Designing a nanobody against a phosphopantetheine-binding protein

The target is a phosphopantetheine-binding protein from Actinomycetes: MDPRMAELLTPYLKFLNGRELAPDDSLRERGLDSMQSINVLFEIEDVFGVSLPDEDITDATFATGATLWTAVQAQLEREGVSS

The starting nanobody, numbered sequentially along its chain, is: EVQLLESGGGEVQPGGSLRLSCAASGFTVSTAPMSWYRQAPGKQREWVSTIATNGRLIYAESVKGRFTISRDNAKNTLYLQMSSLRAEDTAVYYCAKLHRSAYIPGLLELSWGQGTLVTVKP

Structure prediction before any mutation:
């Protein structure tokens, strides 16, 4: 998982208790509110310069940092950024 | 200071249409992602639709094809055109602006309007 992904997620995860986000940590259990998923979506646009397609805006995509990063990587590839 | 004022709610028959408006002040609607959320009694507030600064339109699956988000930059107003309304669309609809938190670095927050009630009669 790109370190920038962990960095952008951390402010939304009030239950990390000072630990680093592991790729398989549940984002919901670490404090990501379902309403904040849209906020994170736009943070991804700011950091990576890509917009996730509508089909990726799902609870499954936002389950962990790894699943979210997988969706971001796929979009970077589709927008012509080297993968 | 940011202010959002929703209007256009009311009672409508199933299959009917309404247009909601959100008059914004303290910022320009084209400079931030703008969203509609809704909350039915006893339920959590849920996302409905967003218009990004670049004009991208995003919809929740439950409203896709029935609702259209738009903005009028000259009037500084956000709109939600609702059609084919169903009983499950009954809720208070909120306009929301996405912005950086002044208090928590790296956090995006929502500023909320007061809400406008939409009732779809059974």
């Amino acid at each position: 998982m790109d370190p920038r992904m962990a960095e952008l997620l951390t402010p939304y995860l009030k239950f990390l208790n000072g630990r680093e986000l592991a790729p398989d940590d549940s984002l919901r259990e670490r404090g990501l509110d379902s309403m904040q998923s849209i906020n994170v979506l736009f943070e991804i646009e700011d950091v990576f310069g890509v917009s996730l397609p509508d089909e990726d805006i799902t609870d499954a995509t936002f389950a962990t940092g790894a699943t979210l990063w997988t969706a971001v990587q796929a979009q970077l590839e589709r927008e012509g950024v080297s993968s | 200071e940011v202010q959002l004022l929703e209007s256009g709610g009311g009672e409508v028959q199933p299959g009917g249409s309404l247009r909601l408006s959100c008059a914004a002040s303290g910022f320009t609607v084209s400079t931030a992602p703008m969203s509609w959320y809704r909350q039915a009694p006893g339920k959590q507030r849920e996302w409905v639709s967003t218009i990004a600064t670049n004009g991208r339109l995003i919809y929740a699956e439950s409203v896709k094809g029935r609702f259209t988000i738009s903005r009028d930059n000259a009037k500084n107003t956000l709109y939600l055109q609702m059609s084919s309304l169903r009983a499950e669309d009954t809720a208070v609809y909120y306009c929301a602006k996405l912005h950086r938190s002044a208090y928590i670095p790296g956090l995006l927050e929502l500023s909320w309007g007061q809400g406008t009630l939409v009732t779809v009669k059974p």

All structures and binding outcomes here are computed predictions, with no measured affinities behind them.

1. Problem: The starting nanobody is the first reference. What happens when it takes A52L and L57I in CDR2, with R100N and P105L in CDR3? Solution: It is predicted to bind far more weakly, and the reference stays. No reliable pose emerges, so only the old contacts offer clues. Binder R100 forms salt bridges with target E43 and D46, which neutral asparagine cannot replace, and leucine may crowd the spot where binder A52 meets target F42. The other two positions only graze the target.

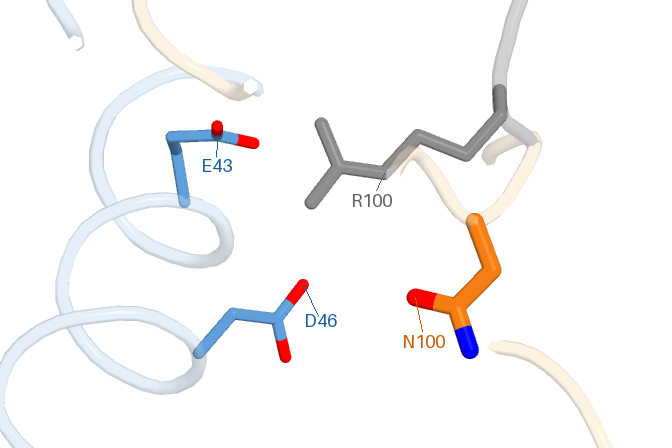
R100N laid onto the reference pose near target E43 and D46, with the old side chain gray, the new one orange and target residues blue. Each close-up shows one of several predicted models, with close polar atoms joined by dashes; some don't hold up in repeat predictions, and the text doesn't count them.

2. Problem: How does the binder fare with R56D in CDR2 and L98T in CDR3? Solution: It comes out far behind in the prediction, and both changes are dropped. The model cannot place it with confidence. In the reference, binder R56 pairs with target D54, so aspartate could turn attraction into repulsion. Threonine also offers less nonpolar surface where binder L98 rests on target N39 and F42. Either change could be responsible.

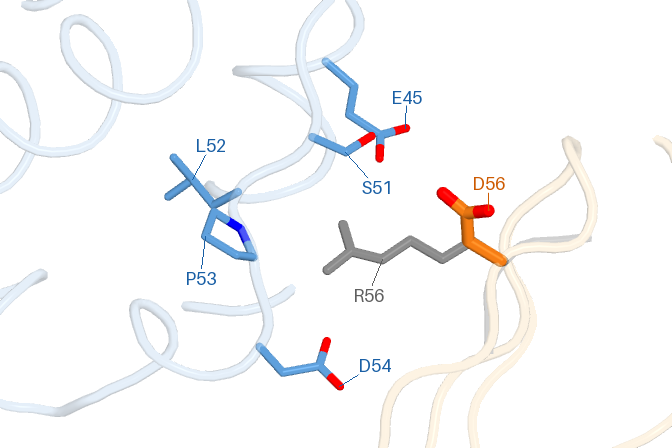
R56D laid onto the reference pose, with target E45, S51, L52, P53 and D54.

3. Problem: What do L108I and L110S do in CDR3? Solution: The design comes out level in the prediction, so the reference stands. Binder I108 keeps the backbone hydrogen bonds to target Y12 and N39 but gives up packing against F42 and E43. Binder position 110 only brushes target N39 either way. A new salt bridge from binder R56 to target E45 may offset the lost packing.

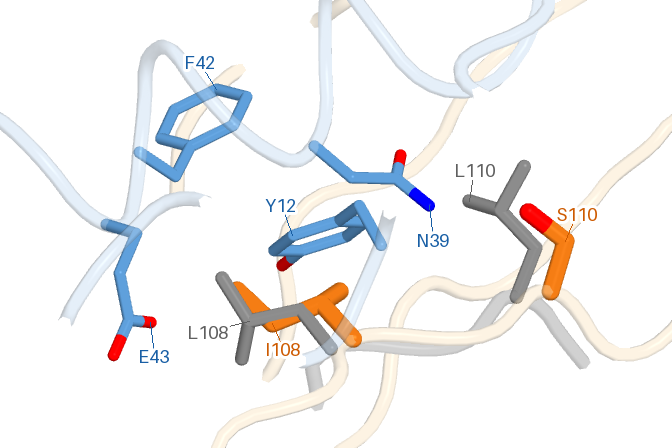
L108I and L110S beside target Y12, N39, F42 and E43.

4. Problem: What follows from combining R56I, L98S, L107W and L110Q? Solution: The design is predicted to bind much more weakly and is set aside, with no dependable pose to inspect. Serine shortens the binder side chain lying against target N39 and F42, tryptophan adds bulk where binder L107 meets target P11 and Y12, and isoleucine cannot form a salt bridge with target D54. These effects cannot be separated.

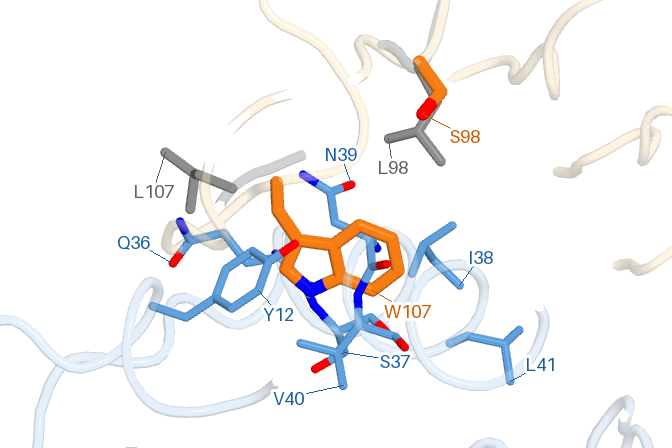
L107W and L98S laid onto the reference pose, with target Y12 and Q36 through L41.

5. Problem: How do I58M, L98V, L108G and L110N compare with the reference? Solution: Together they come out far behind in the prediction, and none is kept. The binding arrangement is uncertain. Binder I58 and L110 touch the target only lightly in the reference, whereas L98 and L108 both lie against target N39 and F42. Shrinking both plausibly uncovers that patch, and glycine may also loosen CDR3.

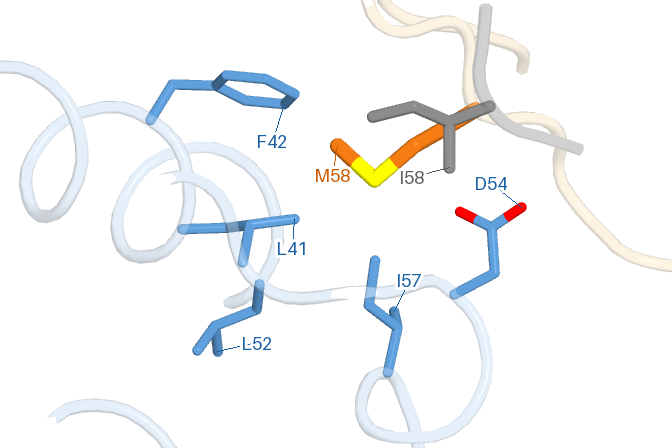
I58M with target L41, F42, L52, D54 and I57.

6. Problem: What is the effect of I58Y in CDR2 with L110Q in CDR3? Solution: The design is predicted to bind far more tightly and becomes the reference. Two marginal positions now engage the target. Binder Y58 packs against target L41 and D54, while the amide of binder Q110 hydrogen-bonds to target N39, which a leucine side chain cannot do. Binder T50 also gains packing against target I38. Both the ring's longer reach and the new polar contact may contribute.

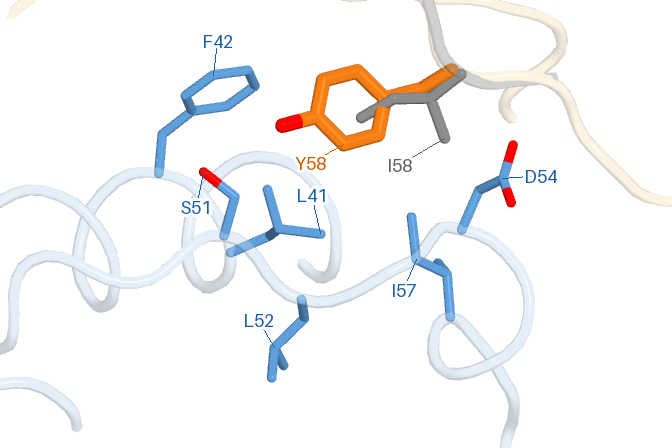
I58Y with target L41, F42, S51, L52, D54 and I57.

7. Problem: What if Y58F and L98F put phenylalanine at two binder positions? Solution: The pair comes out far behind in the prediction and is discarded. With no trustworthy pose, the cause stays open. Y58F keeps the ring that lies against target L41 and D54 but removes its hydroxyl. L98F puts a larger, rigid group beside target N39 and F42, where it may not fit.

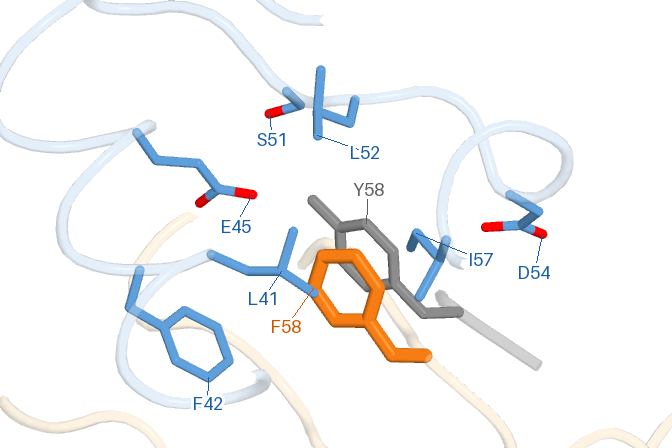
Y58F with target L41, F42, E45, S51, L52, D54 and I57.

8. Problem: Where do N54S, Y59G, R100F and G106L leave the binder? Solution: It is predicted to bind far more weakly, so the reference holds. No convincing complex forms in the model. Phenylalanine removes the positive charge facing target E43 and D46, and leucine may crowd a loop position that skims target P11, Y12 and E43. Glycine could also loosen the binder backbone at 59, which hydrogen-bonds to target D54.

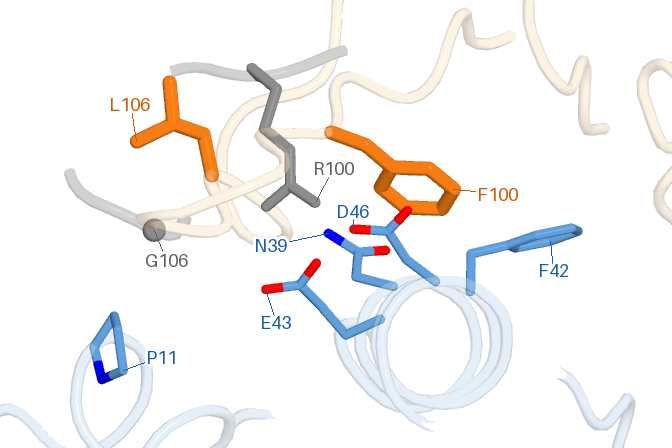
R100F and G106L laid onto the reference pose, with target P11, N39, F42, E43 and D46.

9. Problem: What comes of V29I in CDR1 and L108Y in CDR3? Solution: Predicted binding is about the same, and neither change is adopted. Binder Y108 preserves leucine's packing and backbone bonds and adds a hydrogen bond to target D46. Binder Y58 gains one to the backbone of target L52, while binder position 29 makes no lasting contact. The extra bonds bring no clear benefit, perhaps because they replace bonds to water.

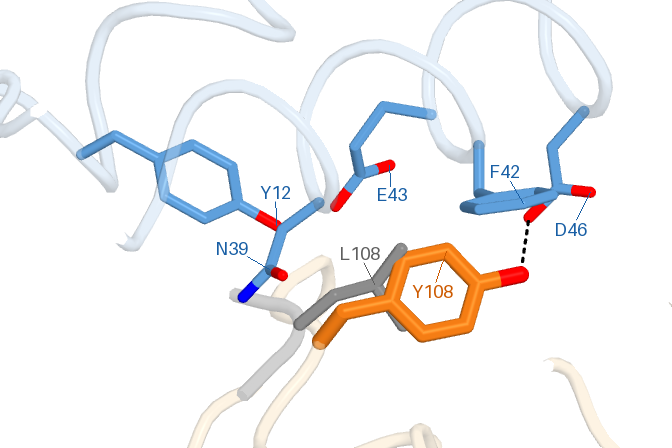
L108Y with target Y12, N39, F42, E43 and D46.

10. Problem: How does L108Y do when paired with L98I? Solution: The design comes out even in the prediction, leaving the reference in place. Binder I98 holds on to target F42 but loses packing against N39. Binder Y108 both packs against and hydrogen-bonds to target D46, and binder Y58 reaches target I38 and the L52 backbone. The gains and the loss may roughly cancel.

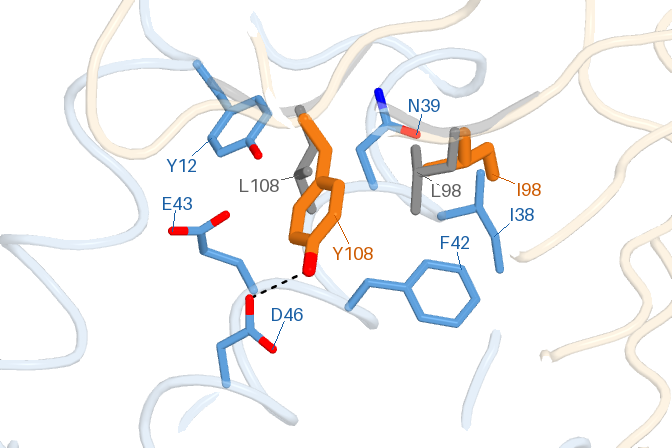
L108Y and L98I with target Y12, I38, N39, F42, E43 and D46.

11. Problem: What happens with P33W, R56V, Y58I and L108I? Solution: The design comes out far behind in the prediction and is dropped. Binder W33 adds contacts with target L41 and E45, but binder T50 and A52 lose target F42, suggesting that the large ring displaces its neighbours. Binder I58 no longer packs against target D54, and binder I108 lacks the backbone bonds to target Y12 and N39. New contacts at one position can accompany losses across the interface.

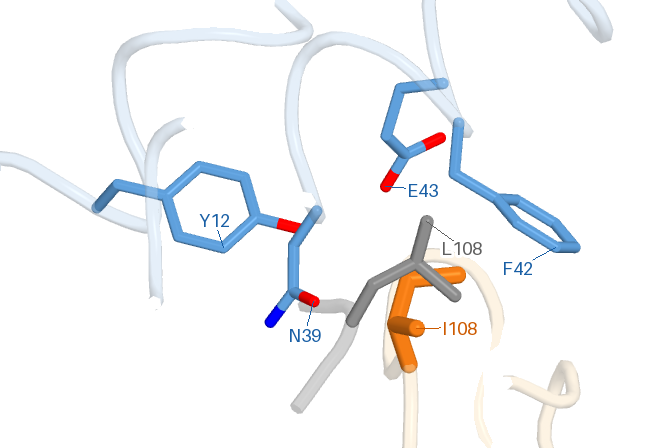
L108I with target Y12, N39, F42 and E43.

12. Problem: How does the reference respond to V29I and Y58I? Solution: The result is predicted to bind more weakly and is not kept. Binder I58 packs against target I57 in place of L41 and D54. The salt bridge to target D54 passes from binder K64 to R56, and binder T50 loses target I38. Since binder position 29 stays out of steady contact, losing the tyrosine is the likelier cause.

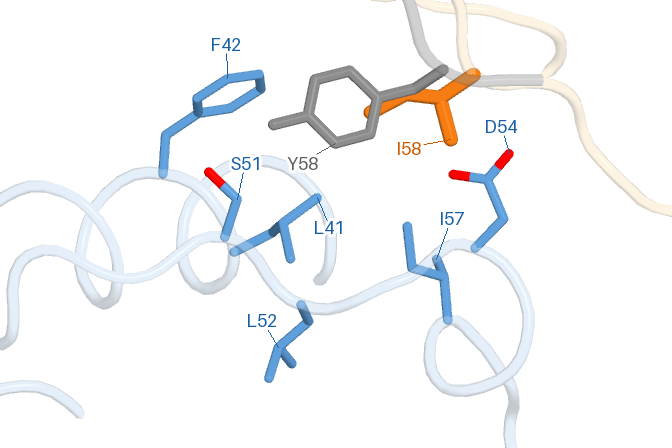
Y58I with target L41, F42, S51, L52, D54 and I57.

13. Problem: What do the neighbouring CDR3 changes L108I and E109Y produce? Solution: This design is predicted to bind much more weakly, and the reference remains. Binder I108 retains its packing but loses the backbone bonds to target Y12 and N39, and binder Y109 finds no stable partner. Binder L98, R100 and L107 lose contacts with target N39, E43 and P11, respectively. Because design 3 tolerates L108I, E109Y or the combination may be shifting the loop.

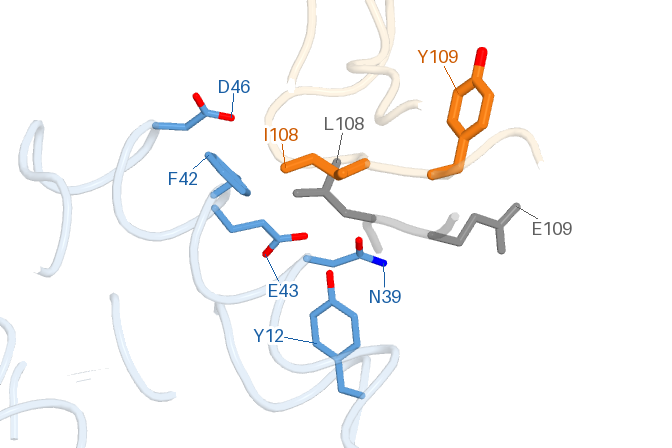
L108I and E109Y with target Y12, N39, F42, E43 and D46.

14. Problem: What if Y59H and Y103T accompany L98I and L108Y? Solution: The design comes out ahead in the prediction, and all four changes enter the reference. Much as in design 10, binder I98 rests on target F42 and binder Y108 hydrogen-bonds to target D46. That design is level, which points to Y59H, Y103T or both in this setting. Their own contacts do not explain it: binder H59 keeps the backbone bond to target D54, and binder position 103 has no steady partner. Nearby, binder E61 gains packing against target T58.

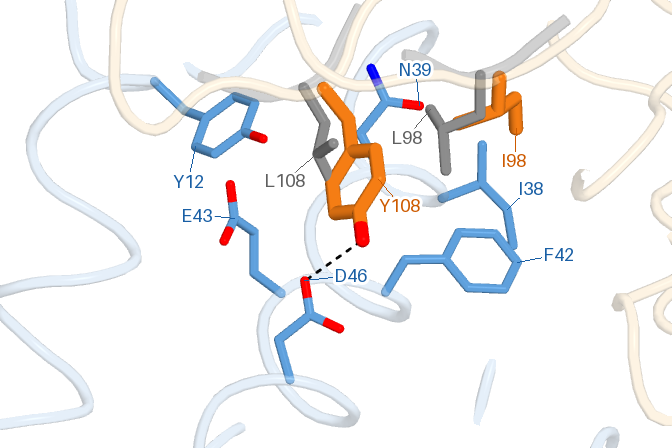
L108Y and L98I beside target Y12, I38, N39, F42, E43 and D46.

15. Problem: How do R56I in CDR2 and A102E in CDR3 affect the binder? Solution: It is predicted to bind more tightly and becomes the new reference. The changed residues offer little explanation, since binder I56 only grazes target S51, where arginine packs, and binder position 102 makes no regular contact before or after. The benefit may be indirect: binder N54 now hydrogen-bonds to target S51, and binder W47 gains packing and a backbone bond with target S34, although binder Y37 loses its bond to target M35.

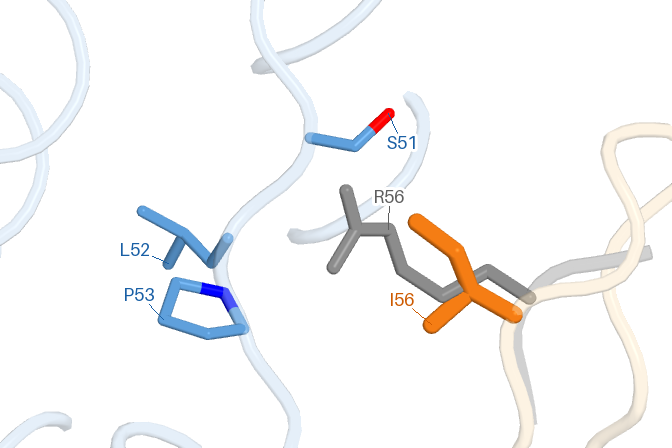
R56I with target S51, L52 and P53.

16. Problem: What happens when V29I joins Y58I, I98L and Y108L, which restore three starting residues? Solution: The design comes out far behind in the prediction and is set aside. It has no reliable pose. The changes remove both the binder tyrosine that bonds to the backbone of target L52 and the one that bonds to target D46. Losing these rings and hydroxyls together may weaken the hold of CDR2 and CDR3 at once.

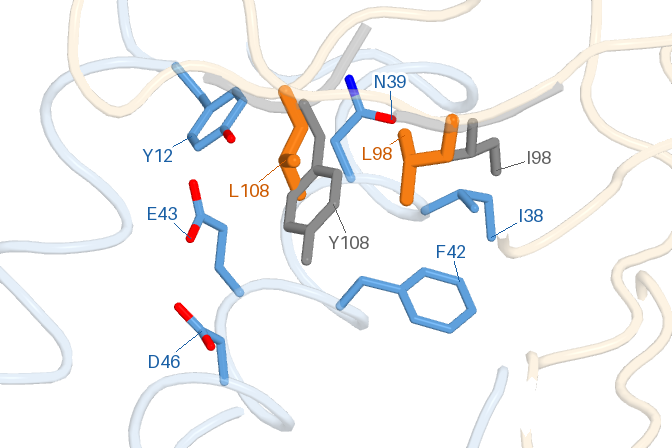
Y108L and I98L with target Y12, I38, N39, F42, E43 and D46.

17. Problem: What is the result of I98L with Y108W? Solution: The binder is predicted to bind more weakly, so neither change is retained. Binder L98 still meets target F42. Binder W108 keeps the backbone bonds, but it hydrogen-bonds to target E43 and lets go of D46, while binder W47 loses target S34. Tyrosine's shape may suit this spot better, though the paired change leaves that uncertain.

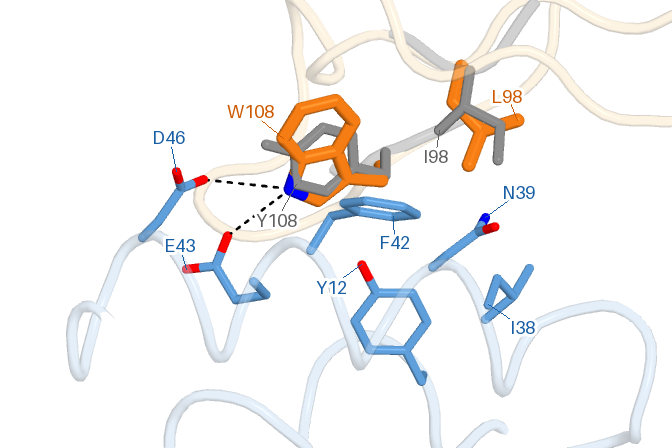
Y108W and I98L with target Y12, I38, N39, F42, E43 and D46.

18. Problem: How does a design with H59K and Y108M fare? Solution: It comes out behind in the prediction, and the reference is unchanged. Binder K59 preserves the backbone bond to target D54. Binder M108 covers target N39, F42 and E43 but has no hydroxyl to offer D46. That loss may matter, as may the packing that binder R45, W47 and E61 lose against target M35, S34 and T58, respectively.

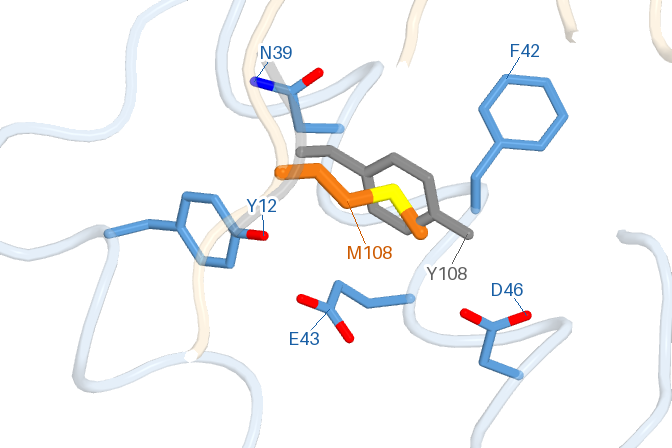
Y108M with target Y12, N39, F42, E43 and D46.

19. Problem: What do P33I, T50K, Y58K and I98T do together? Solution: The design is predicted to bind far more weakly and is not carried forward. The model settles on no credible pose. In the reference, binder P33, T50 and I98 all lie against target F42, and binder Y58 covers target L41 and I57. Burying lysines in this nonpolar patch is probably costly, but no single change is isolated.

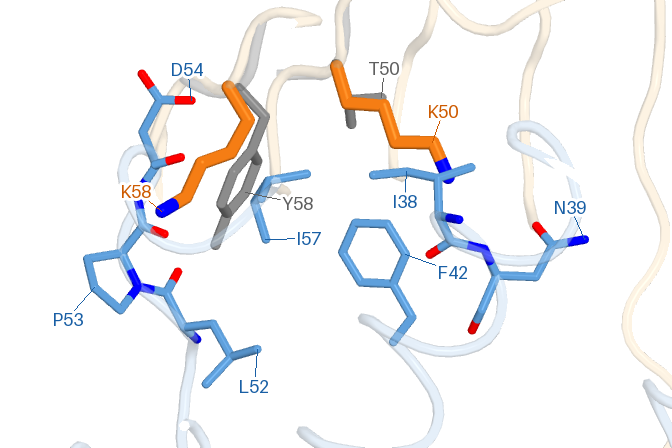
Y58K and T50K laid onto the reference pose, with target I38, N39, F42, L52, P53, D54 and I57.

Design 15 is the best overall and is predicted to bind far more tightly than the start, with a confidently modelled interface. It carries R56I, I58Y, Y59H, L98I, A102E, Y103T, L108Y and L110Q.

Its sequence is: EVQLLESGGGEVQPGGSLRLSCAASGFTVSTAPMSWYRQAPGKQREWVSTIATNGILYHAESVKGRFTISRDNAKNTLYLQMSSLRAEDTAVYYCAKIHRSETIPGLYEQSWGQGTLVTVKP

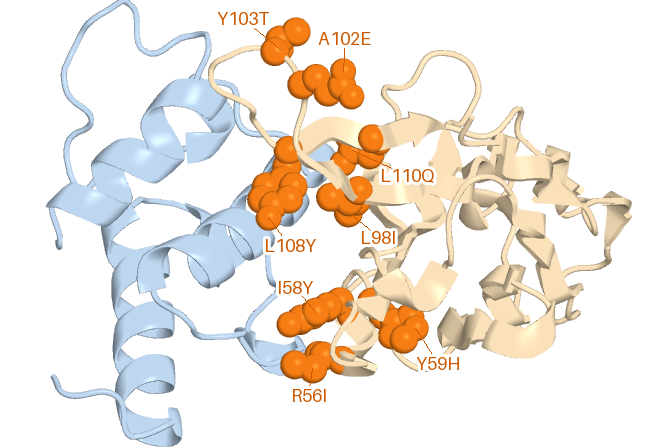
The whole final complex, with the target pale blue, the binder pale orange and side chains that differ from the start as orange spheres.

The predictions favor a binder that surrounds target F42 with compact side chains: P33, T50, A52 and isoleucine or leucine at 98. They favor tyrosine at binder position 58, lying against target L41, D54 and I57 and bonding to the L52 backbone. Binder position 108 supplies packing and backbone bonds to target Y12 and N39. Tyrosine there also reaches target D46, though it shows no clear gain without other changes.

Around this centre, the favored binder places R100 against target E43 and D46, K64 against target D54, and the Q110 amide against target N39. Binder L107 covers target P11 and Y12, while framework residues Y37, R45, W47 and W112 cover the target's helical surface at S34, M35 and I38.

Designs fare poorly in the predictions when they crowd target F42, put charge beside it, place small polar residues at binder position 98, remove binder Y58 or R100, or disturb the CDR3 backbone bonds. Each warning comes from changes made in combination, so it is firmer as a pattern than as a rule for any one residue.